# A series of minibinder mutations against a CspA-family cold shock protein

The target is a CspA-family cold shock protein from the Rhizobium/Agrobacterium group.

Target sequence: MPSGRIIKWMTDRGFGFIQEDGERGNAGDFVHISAMPDTDAPRIGQRFDFDRVTGMDGRTKAVNVREVTTWGEAAYL

Starting binder sequence: SENDAGGEVLLDFTLPIFLLVNAVQYKLKVRGVIRLEPDNTLKLQYTATDEKGRVFRGTVTLEAKHNPPSEDDIEDIFAEALNDLHEKLEAAQ

This is the structural model for those sequences.
């Protein structure tokens, strides 16, 4: 089950990219705000658990994006 | 040809973009234009200004999968632009 961080976000377009832990550089999966656990824009660098699927356009996408555990969120603070 | 001098403007935008490049956070004001060229190619030209006033410019192109281009095609060329800007920011570090 992948976990990663938001590395790119376009607030007015409602999408960005989440990079799985251990990946580097530009690598990331597309994520639409509708797949986020909250309809507010995520913070750049914010960490989530997510599933990966291949969309009908052949693009890999993050879906079912979930906040890390309550303990994990406190560790972020 | 005079009819093919530049593409039709599909989108003229100004928006904030957030990037994380090698653990450095950037907030940029990005303005740009997406044009549809005669061969169903999208062309995006942008100017990005960071909070310190540094300016980054780029141009990306992408063959649209749909005719006319769909929202997915627009998302794809924005993705190309984000990758281009990421590379320019990284090189400037």
């Amino acid at each position: 089950m992948p976990s990663g961080r938001i590395i790119k976000w376009m607030t007015d377009r409602g999408f960005g990219f989440i990079q799985e832990d251990g990946e580097r550089g530009n690598a990331g999966d597309f994520v639409h705000i509708s797949a986020m656990p909250d309809t507010d824009a995520p913070r750049i660098g914010q960490r989530f658990d997510f599933d990966r699927v291949t969309g009908m356009d052949g693009r890999t996408k993050a879906v079912n994006v979930r906040e890390v555990t309550t303990w994990g969120e406190a560790a972020y603070l | 040809s005079e009819n093919d001098a530049g593409g039709e403007v599909l989108l003229d935008f100004t928006l904030p973009i957030f990037l994380l490049v090698n653990a450095v956070q950037y907030k940029l004001k990005v303005r740009g234009v997406i044009r549809l060229e005669p061969d169903n190619t999208l062309k995006l030209q942008y100017t990005a200004t960071d909070e310190k006033g540094r300016v980054f410019r780029g141009t990306v192109t992408l063959e649209a999968k749909h005719n006319p281009p769909s929202e997915d095609d627009i998302e794809d060329i924005f993705a190309e632009a984000l990758n281009d800007l990421h590379e320019k920011l990284e090189a400037a570090q």

Every structure and every effect on binding described here is a computational prediction, not a measurement.

## Step 1: P16L

Pro16, in the binder's first strand, only grazes the target stretch from Trp9 to Asp12. With leucine in its place, predicted binding is reduced, and the starting design remains the parent sequence.

The variant cannot be placed on the target with confidence. Proline's faint contacts hardly explain that, but its ring restricts the backbone and may hold the strand in a useful shape.

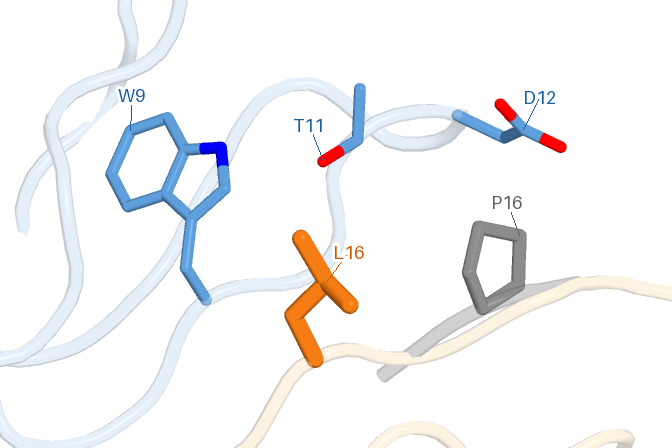
P16L, overlaid on the parent's pose near target Trp9, Thr11 and Asp12, with the old side chain in gray, the new one in orange and target residues in blue. In every panel, a dashed line is a polar contact in that particular model; the discussion ignores those that don't recur across predictions.

## Step 2: L82E

Leu82 sits on the binder's helix and rests against the target's Lys8, Met10 and Phe17. Changed to glutamate, it gives a variant that underperforms in silico, so leucine stays.

No reliable bound arrangement emerges. Although glutamate could in principle pair with the lysine, burying a charge beside methionine and phenylalanine probably costs more than that pairing would return.

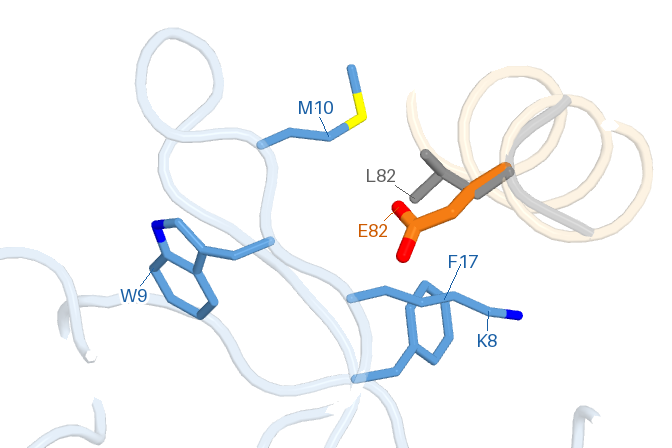
L82E, overlaid on the parent's pose, with target Lys8, Trp9, Met10 and Phe17.

## Step 3: L20V

In the binder's first strand, Leu20 lies against target Ile7, and their backbones share a hydrogen bond. Shortening it to valine reduces predicted binding, and the mutation is dropped.

How this variant would dock is uncertain. Valine suits strands and offers the same backbone groups, so the likely trouble is a side chain too short to reproduce leucine's nonpolar contact.

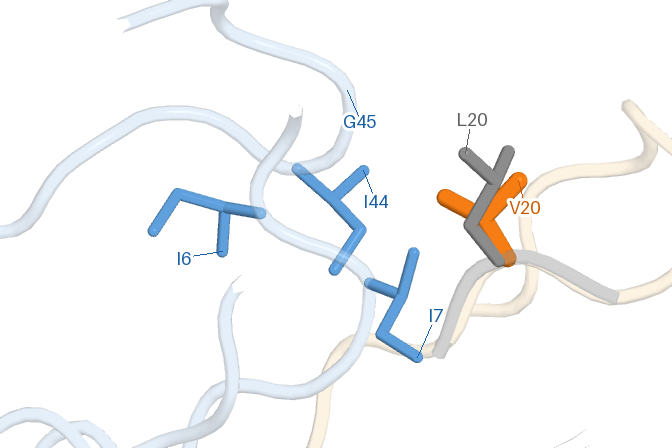
L20V, superimposed on the parent's pose, beside target Ile6, Ile7, Ile44 and Gly45.

## Step 4: D72S

Asp72 of the binder's helix lies close to another negative charge, the target's Asp57. The mutation substitutes a small, neutral serine. Predicted binding is greatly improved, and D72S enters the parent sequence.

Ser72 makes only a glancing contact with target Arg59. The benefit therefore seems to come from relieving charge repulsion: a residue can help simply by no longer opposing the surface across from it.

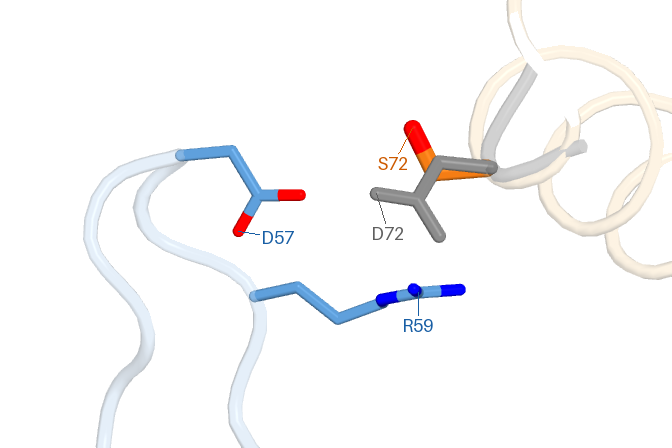
D72S with target Asp57 and Arg59.

## Step 5: L82F

Binder Leu82, nestled among the target's Lys8, Met10 and Phe17, now becomes phenylalanine. The variant underperforms the new parent sequence by a wide margin in silico and is set aside.

It has no dependable binding geometry. Phenylalanine preserves the nonpolar character, but its broad, rigid ring may not fit. Taken with L82E, this suggests that both shape and polarity matter here.

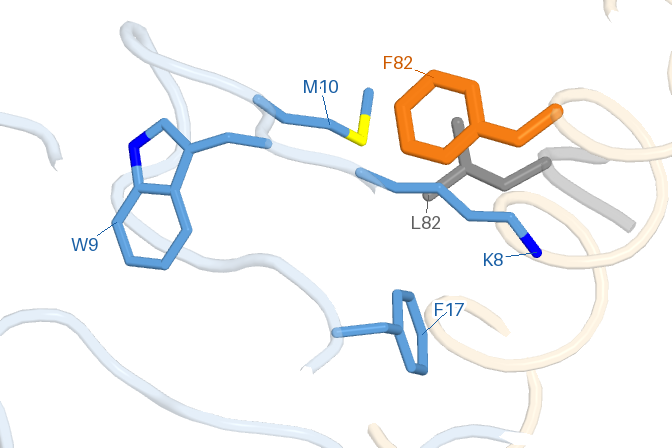
L82F among target Lys8, Trp9, Met10 and Phe17.

## Step 6: H86D

Farther along the binder's helix, His86 touches the target's loop residues Gly25 and Asn26 in the current parent and hydrogen-bonds to the latter. With aspartate here, predicted binding is sharply reduced, so histidine is retained.

Asp86 still meets target Asn26, but the hydrogen bond and the Gly25 contact are gone. The shorter, charged side chain probably cannot cover this loop as the histidine ring does.

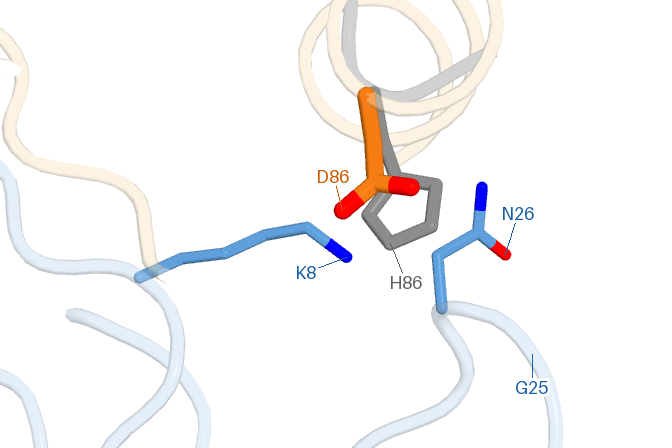
H86D near target Lys8, Gly25 and Asn26.

## Step 7: F78Y

Phe78 extends from the binder's helix to the target's Met10, Arg13 and Phe15. Mutation to tyrosine adds a hydroxyl to its ring. The result underperforms heavily in silico and is not carried forward.

The modelled complex is too uncertain to show new contacts. One plausible reading is that the ring tip sits in a snug space, where a hydroxyl finds neither room nor a hydrogen-bond partner.

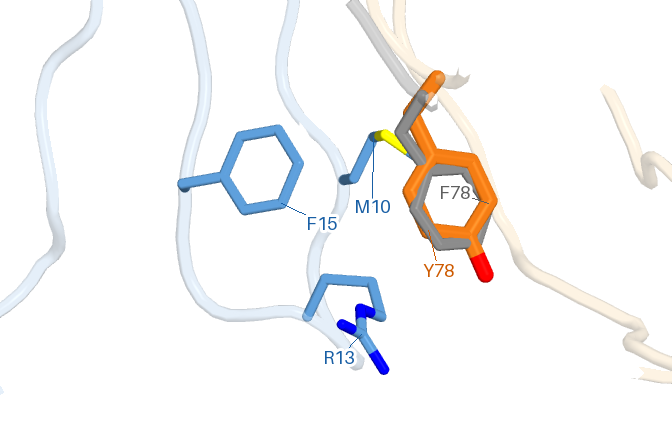
F78Y with target Met10, Arg13 and Phe15.

## Step 8: A79F

Ala79, on the binder's helix, sets its methyl group against target Phe17. Enlarging it to phenylalanine strongly reduces predicted binding, and the parent sequence keeps alanine.

The new ring contacts the target's Phe17 and Arg59, and binder Glu80 gains a salt bridge to Arg59. These added contacts do not explain the loss. Perhaps the bulky ring keeps the helix from settling as closely as alanine allows.

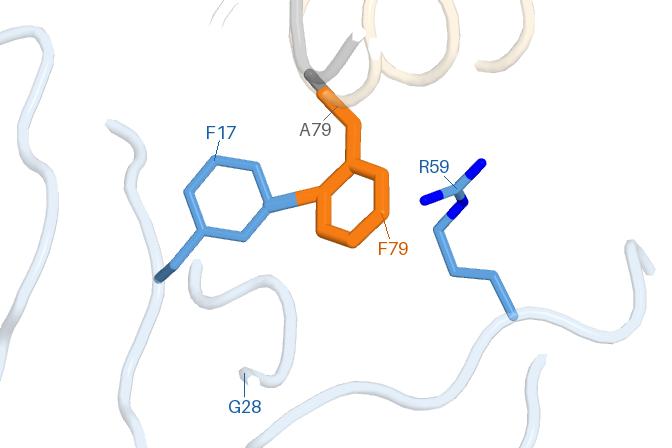
A79F beside target Phe17, Gly28 and Arg59.

## Step 9: I74Q

Ile74 of the binder's helix just brushes target Arg13. When it becomes glutamine, the design underperforms substantially in silico, leaving the parent sequence as it was.

The variant finds no convincing position on the target, which is hard to attribute to so faint a contact. Isoleucine may instead support the binder's own nonpolar packing, a job for which a polar amide is poorly suited.

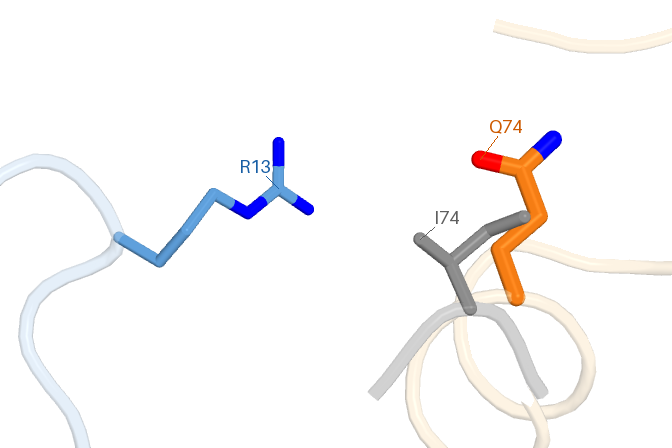
I74Q, overlaid on the parent's pose, near target Arg13.

## Step 10: H86I

This mutation puts isoleucine in place of binder His86, which contacts target Gly25 and hydrogen-bonds to target Asn26. Predicted binding is greatly reduced, and histidine stays.

No trustworthy docking is obtained. Isoleucine's side chain cannot form hydrogen bonds, while aspartate's could but did not in step 6. The target loop appears to favor histidine's combination of reach, flat shape and polar atoms.

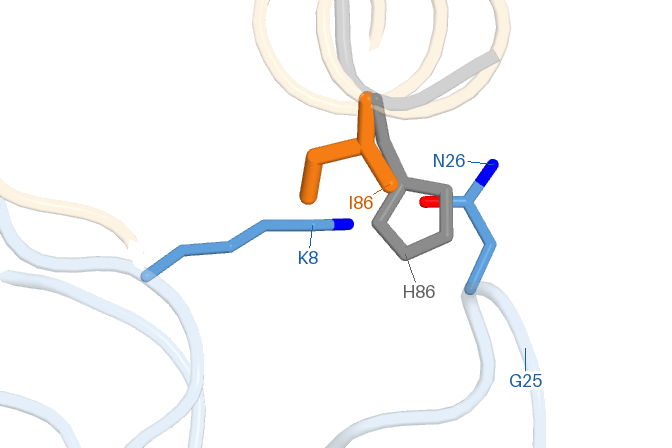
H86I, superimposed on the parent's pose, with target Lys8, Gly25 and Asn26.

## Step 11: N83Q

Asn83 on the binder's helix hydrogen-bonds to target Lys8. It also touches target Asn26, with which it shares a hydrogen bond involving the backbone. Glutamine offers the same amide on a chain one carbon longer. It underperforms in silico and is not adopted.

Gln83 remains against Asn26 but loses both hydrogen bonds. Such bonds depend on distance and angle, and the added length probably moves the amide out of position.

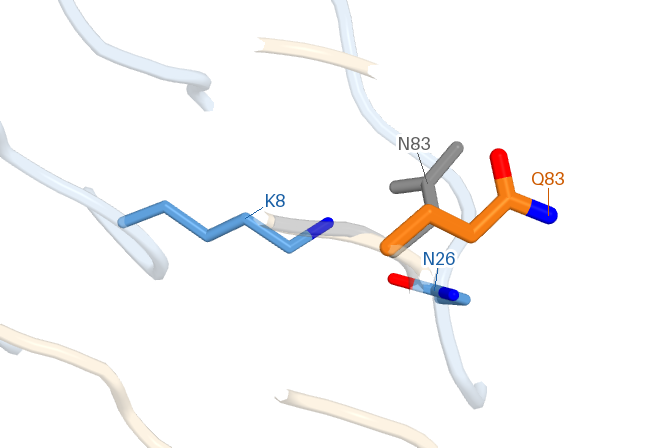
N83Q with target Lys8 and Asn26.

## Step 12: I74E

Binder Ile74, with its light touch on target Arg13, is now exchanged for glutamate. Predicted binding is reduced by a large margin, so the parent sequence stands.

Glu74 forms no lasting target contact, despite the nearby arginine, and the binder shifts. Its Phe18 gains a backbone hydrogen bond with target Ile7, while its Phe13 and Pro16 meet target Met10 and Ile44, respectively. Binder Leu15 leaves target Asp12 and Arg13, and binder Ile17 leaves Met10, as though the strand has slid along its partner. Since both polar replacements fare poorly, Ile74 may help maintain the binder's shape.

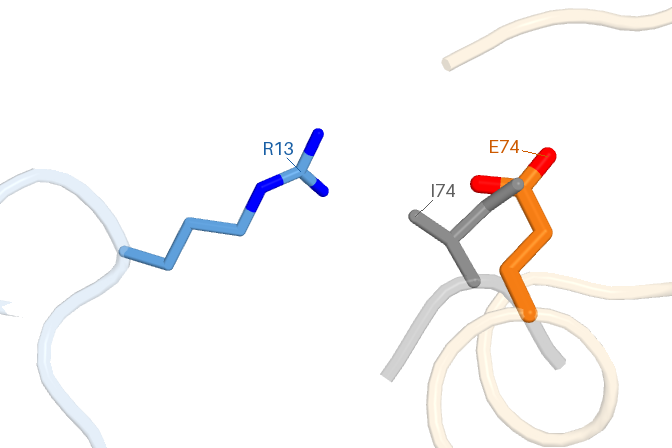
I74E near target Arg13.

## Step 13: L20M

In the current parent, binder Leu20 touches the target's Ile7 and Ile44 and keeps its backbone hydrogen bond to Ile7. The methionine variant underperforms severely in silico and is discarded.

Its placement on the target is unresolved. Methionine is longer and more flexible than leucine, whereas the valine of step 3 is shorter. Both are nonpolar, so leucine's particular shape seems to count.

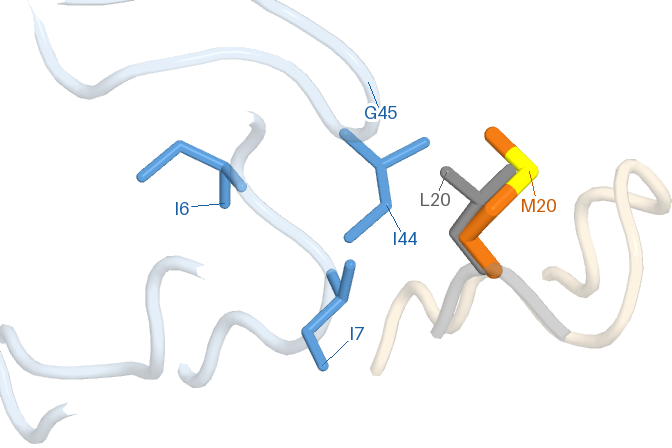
L20M, overlaid on the parent's pose, beside target Ile6, Ile7, Ile44 and Gly45.

## Step 14: E75Q

Glu75 of the binder's helix lies across the target's Phe15 and Phe30 and forms a salt bridge with its Arg59. Glutamine is similar in size but neutral. The swap leaves predicted binding much reduced, and glutamate is kept.

Of those contacts, Gln75 retains only Phe30, and elsewhere binder Leu20 loses touch with target Ile44. The charge probably both attracts the arginine and helps position the side chain over the aromatic rings.

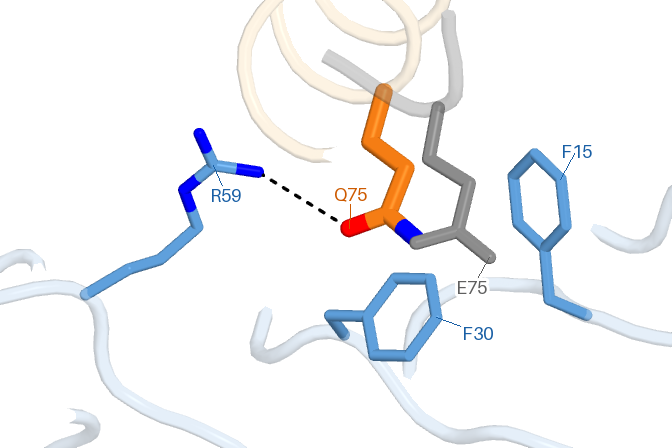
E75Q with target Phe15, Phe30 and Arg59.

## Step 15: A23E

Ala23 sits in the loop between the binder's first two strands and has no consistent contact with the target. With glutamate here, the design outperforms its parent in silico. The parent sequence now carries D72S+A23E.

Glu23 forms a salt bridge with target Arg5, while binder Leu20 gives up its contact with target Ile44. The new charge pair apparently outweighs that loss, and a loop can likely accept the longer side chain with little strain.

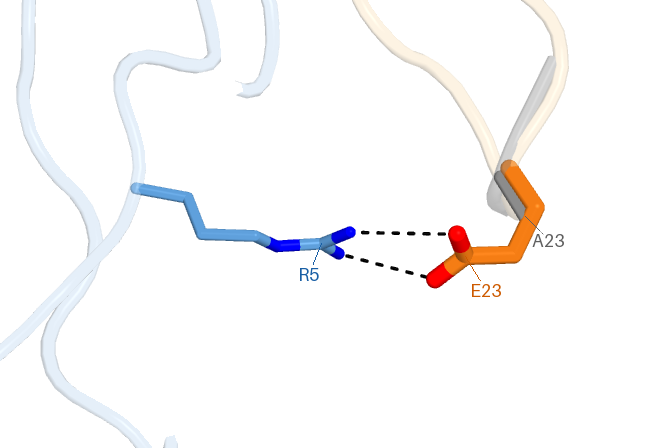
A23E beside target Arg5.

## Step 16: I17V

Ile17, in the binder's first strand, leans on target Met10. Valine trims it by one carbon. Predicted binding is essentially unchanged, and the parent sequence keeps isoleucine.

Val17 still reaches Met10, and binder Pro16 picks up a contact with target Asp12. Both side chains are branched, nonpolar and comfortable in a strand, so the extra carbon seems to contribute little.

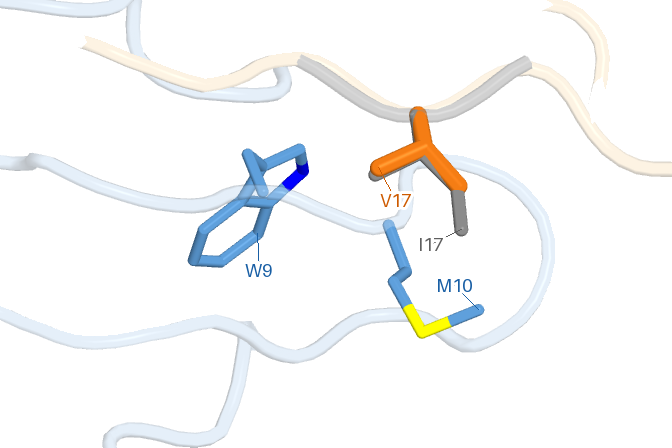
I17V with target Trp9 and Met10.

## Step 17: Q25V

Gln25, in the binder's second strand, rests against target Ile44. A valine at this position underperforms in silico, so glutamine remains.

Val25 touches Ile44 too, and the contacts leave the difference unexplained. Glutamine's length and polar tip may better suit a position that could be partly exposed to water.

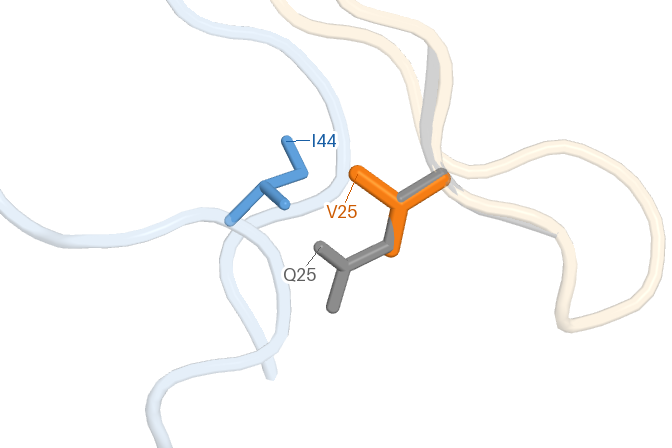
Q25V beside target Ile44.

## The final design: D72S+A23E

The best design in the series carries D72S+A23E. It far outperforms the starting sequence in silico, and its interface is predicted with confidence.

Final binder sequence: SENDAGGEVLLDFTLPIFLLVNEVQYKLKVRGVIRLEPDNTLKLQYTATDEKGRVFRGTVTLEAKHNPPSESDIEDIFAEALNDLHEKLEAAQ

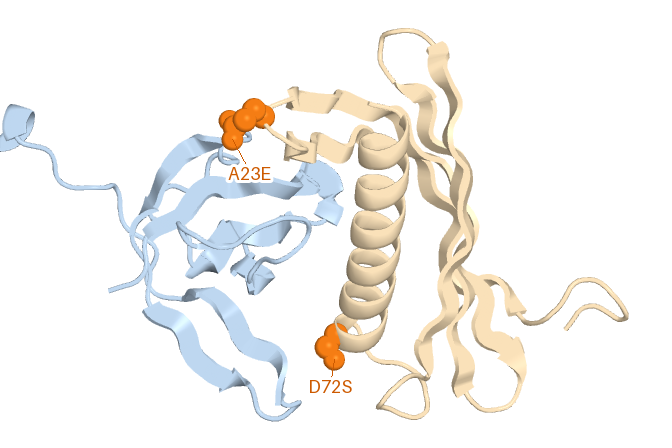
The whole final complex, with the target in pale blue, the binder in pale orange and the side chains changed by D72S+A23E as orange spheres.

## What this target wants from a binder

The predictions favor a binder that engages the target with both a strand and a helix. On the strand, binder Phe18 and Leu20 form backbone hydrogen bonds with target Trp9 and Ile7, while binder Leu15, Ile17 and Leu19 cover target Met10 and Lys8. Position 20 prefers leucine to valine or methionine, whereas position 17 accepts either isoleucine or valine.

On the helix, the favored side chains are closely matched in size to the nonpolar patch of target Met10, Phe15 and Phe17: phenylalanine at binder position 78, a small alanine at 79 and leucine at 82. Beside them, binder Asn83 supplies hydrogen bonds to target Lys8 and Asn26, and His86 is preferred against the target's Asn26 loop.

Charge is best matched locally. The predictions favor a neutral serine at binder position 72, where aspartate would face target Asp57, and glutamate at 23, opposite target Arg5. In the final model, binder Glu71 and Asp76 also pair with target Arg13 and Arg59, though neither position was varied. Glutamate is preferred to glutamine at 75, over target Phe15 and Phe30, even though its salt bridge to Arg59 is absent from the final model.

The predictions argue against extra bulk at binder positions 78, 79 and 82, a negative charge at 82 or 86, and a longer amide at 83. They also favor keeping binder Pro16, Gln25 and Ile74, a reminder that a residue with little target contact is not necessarily free to change.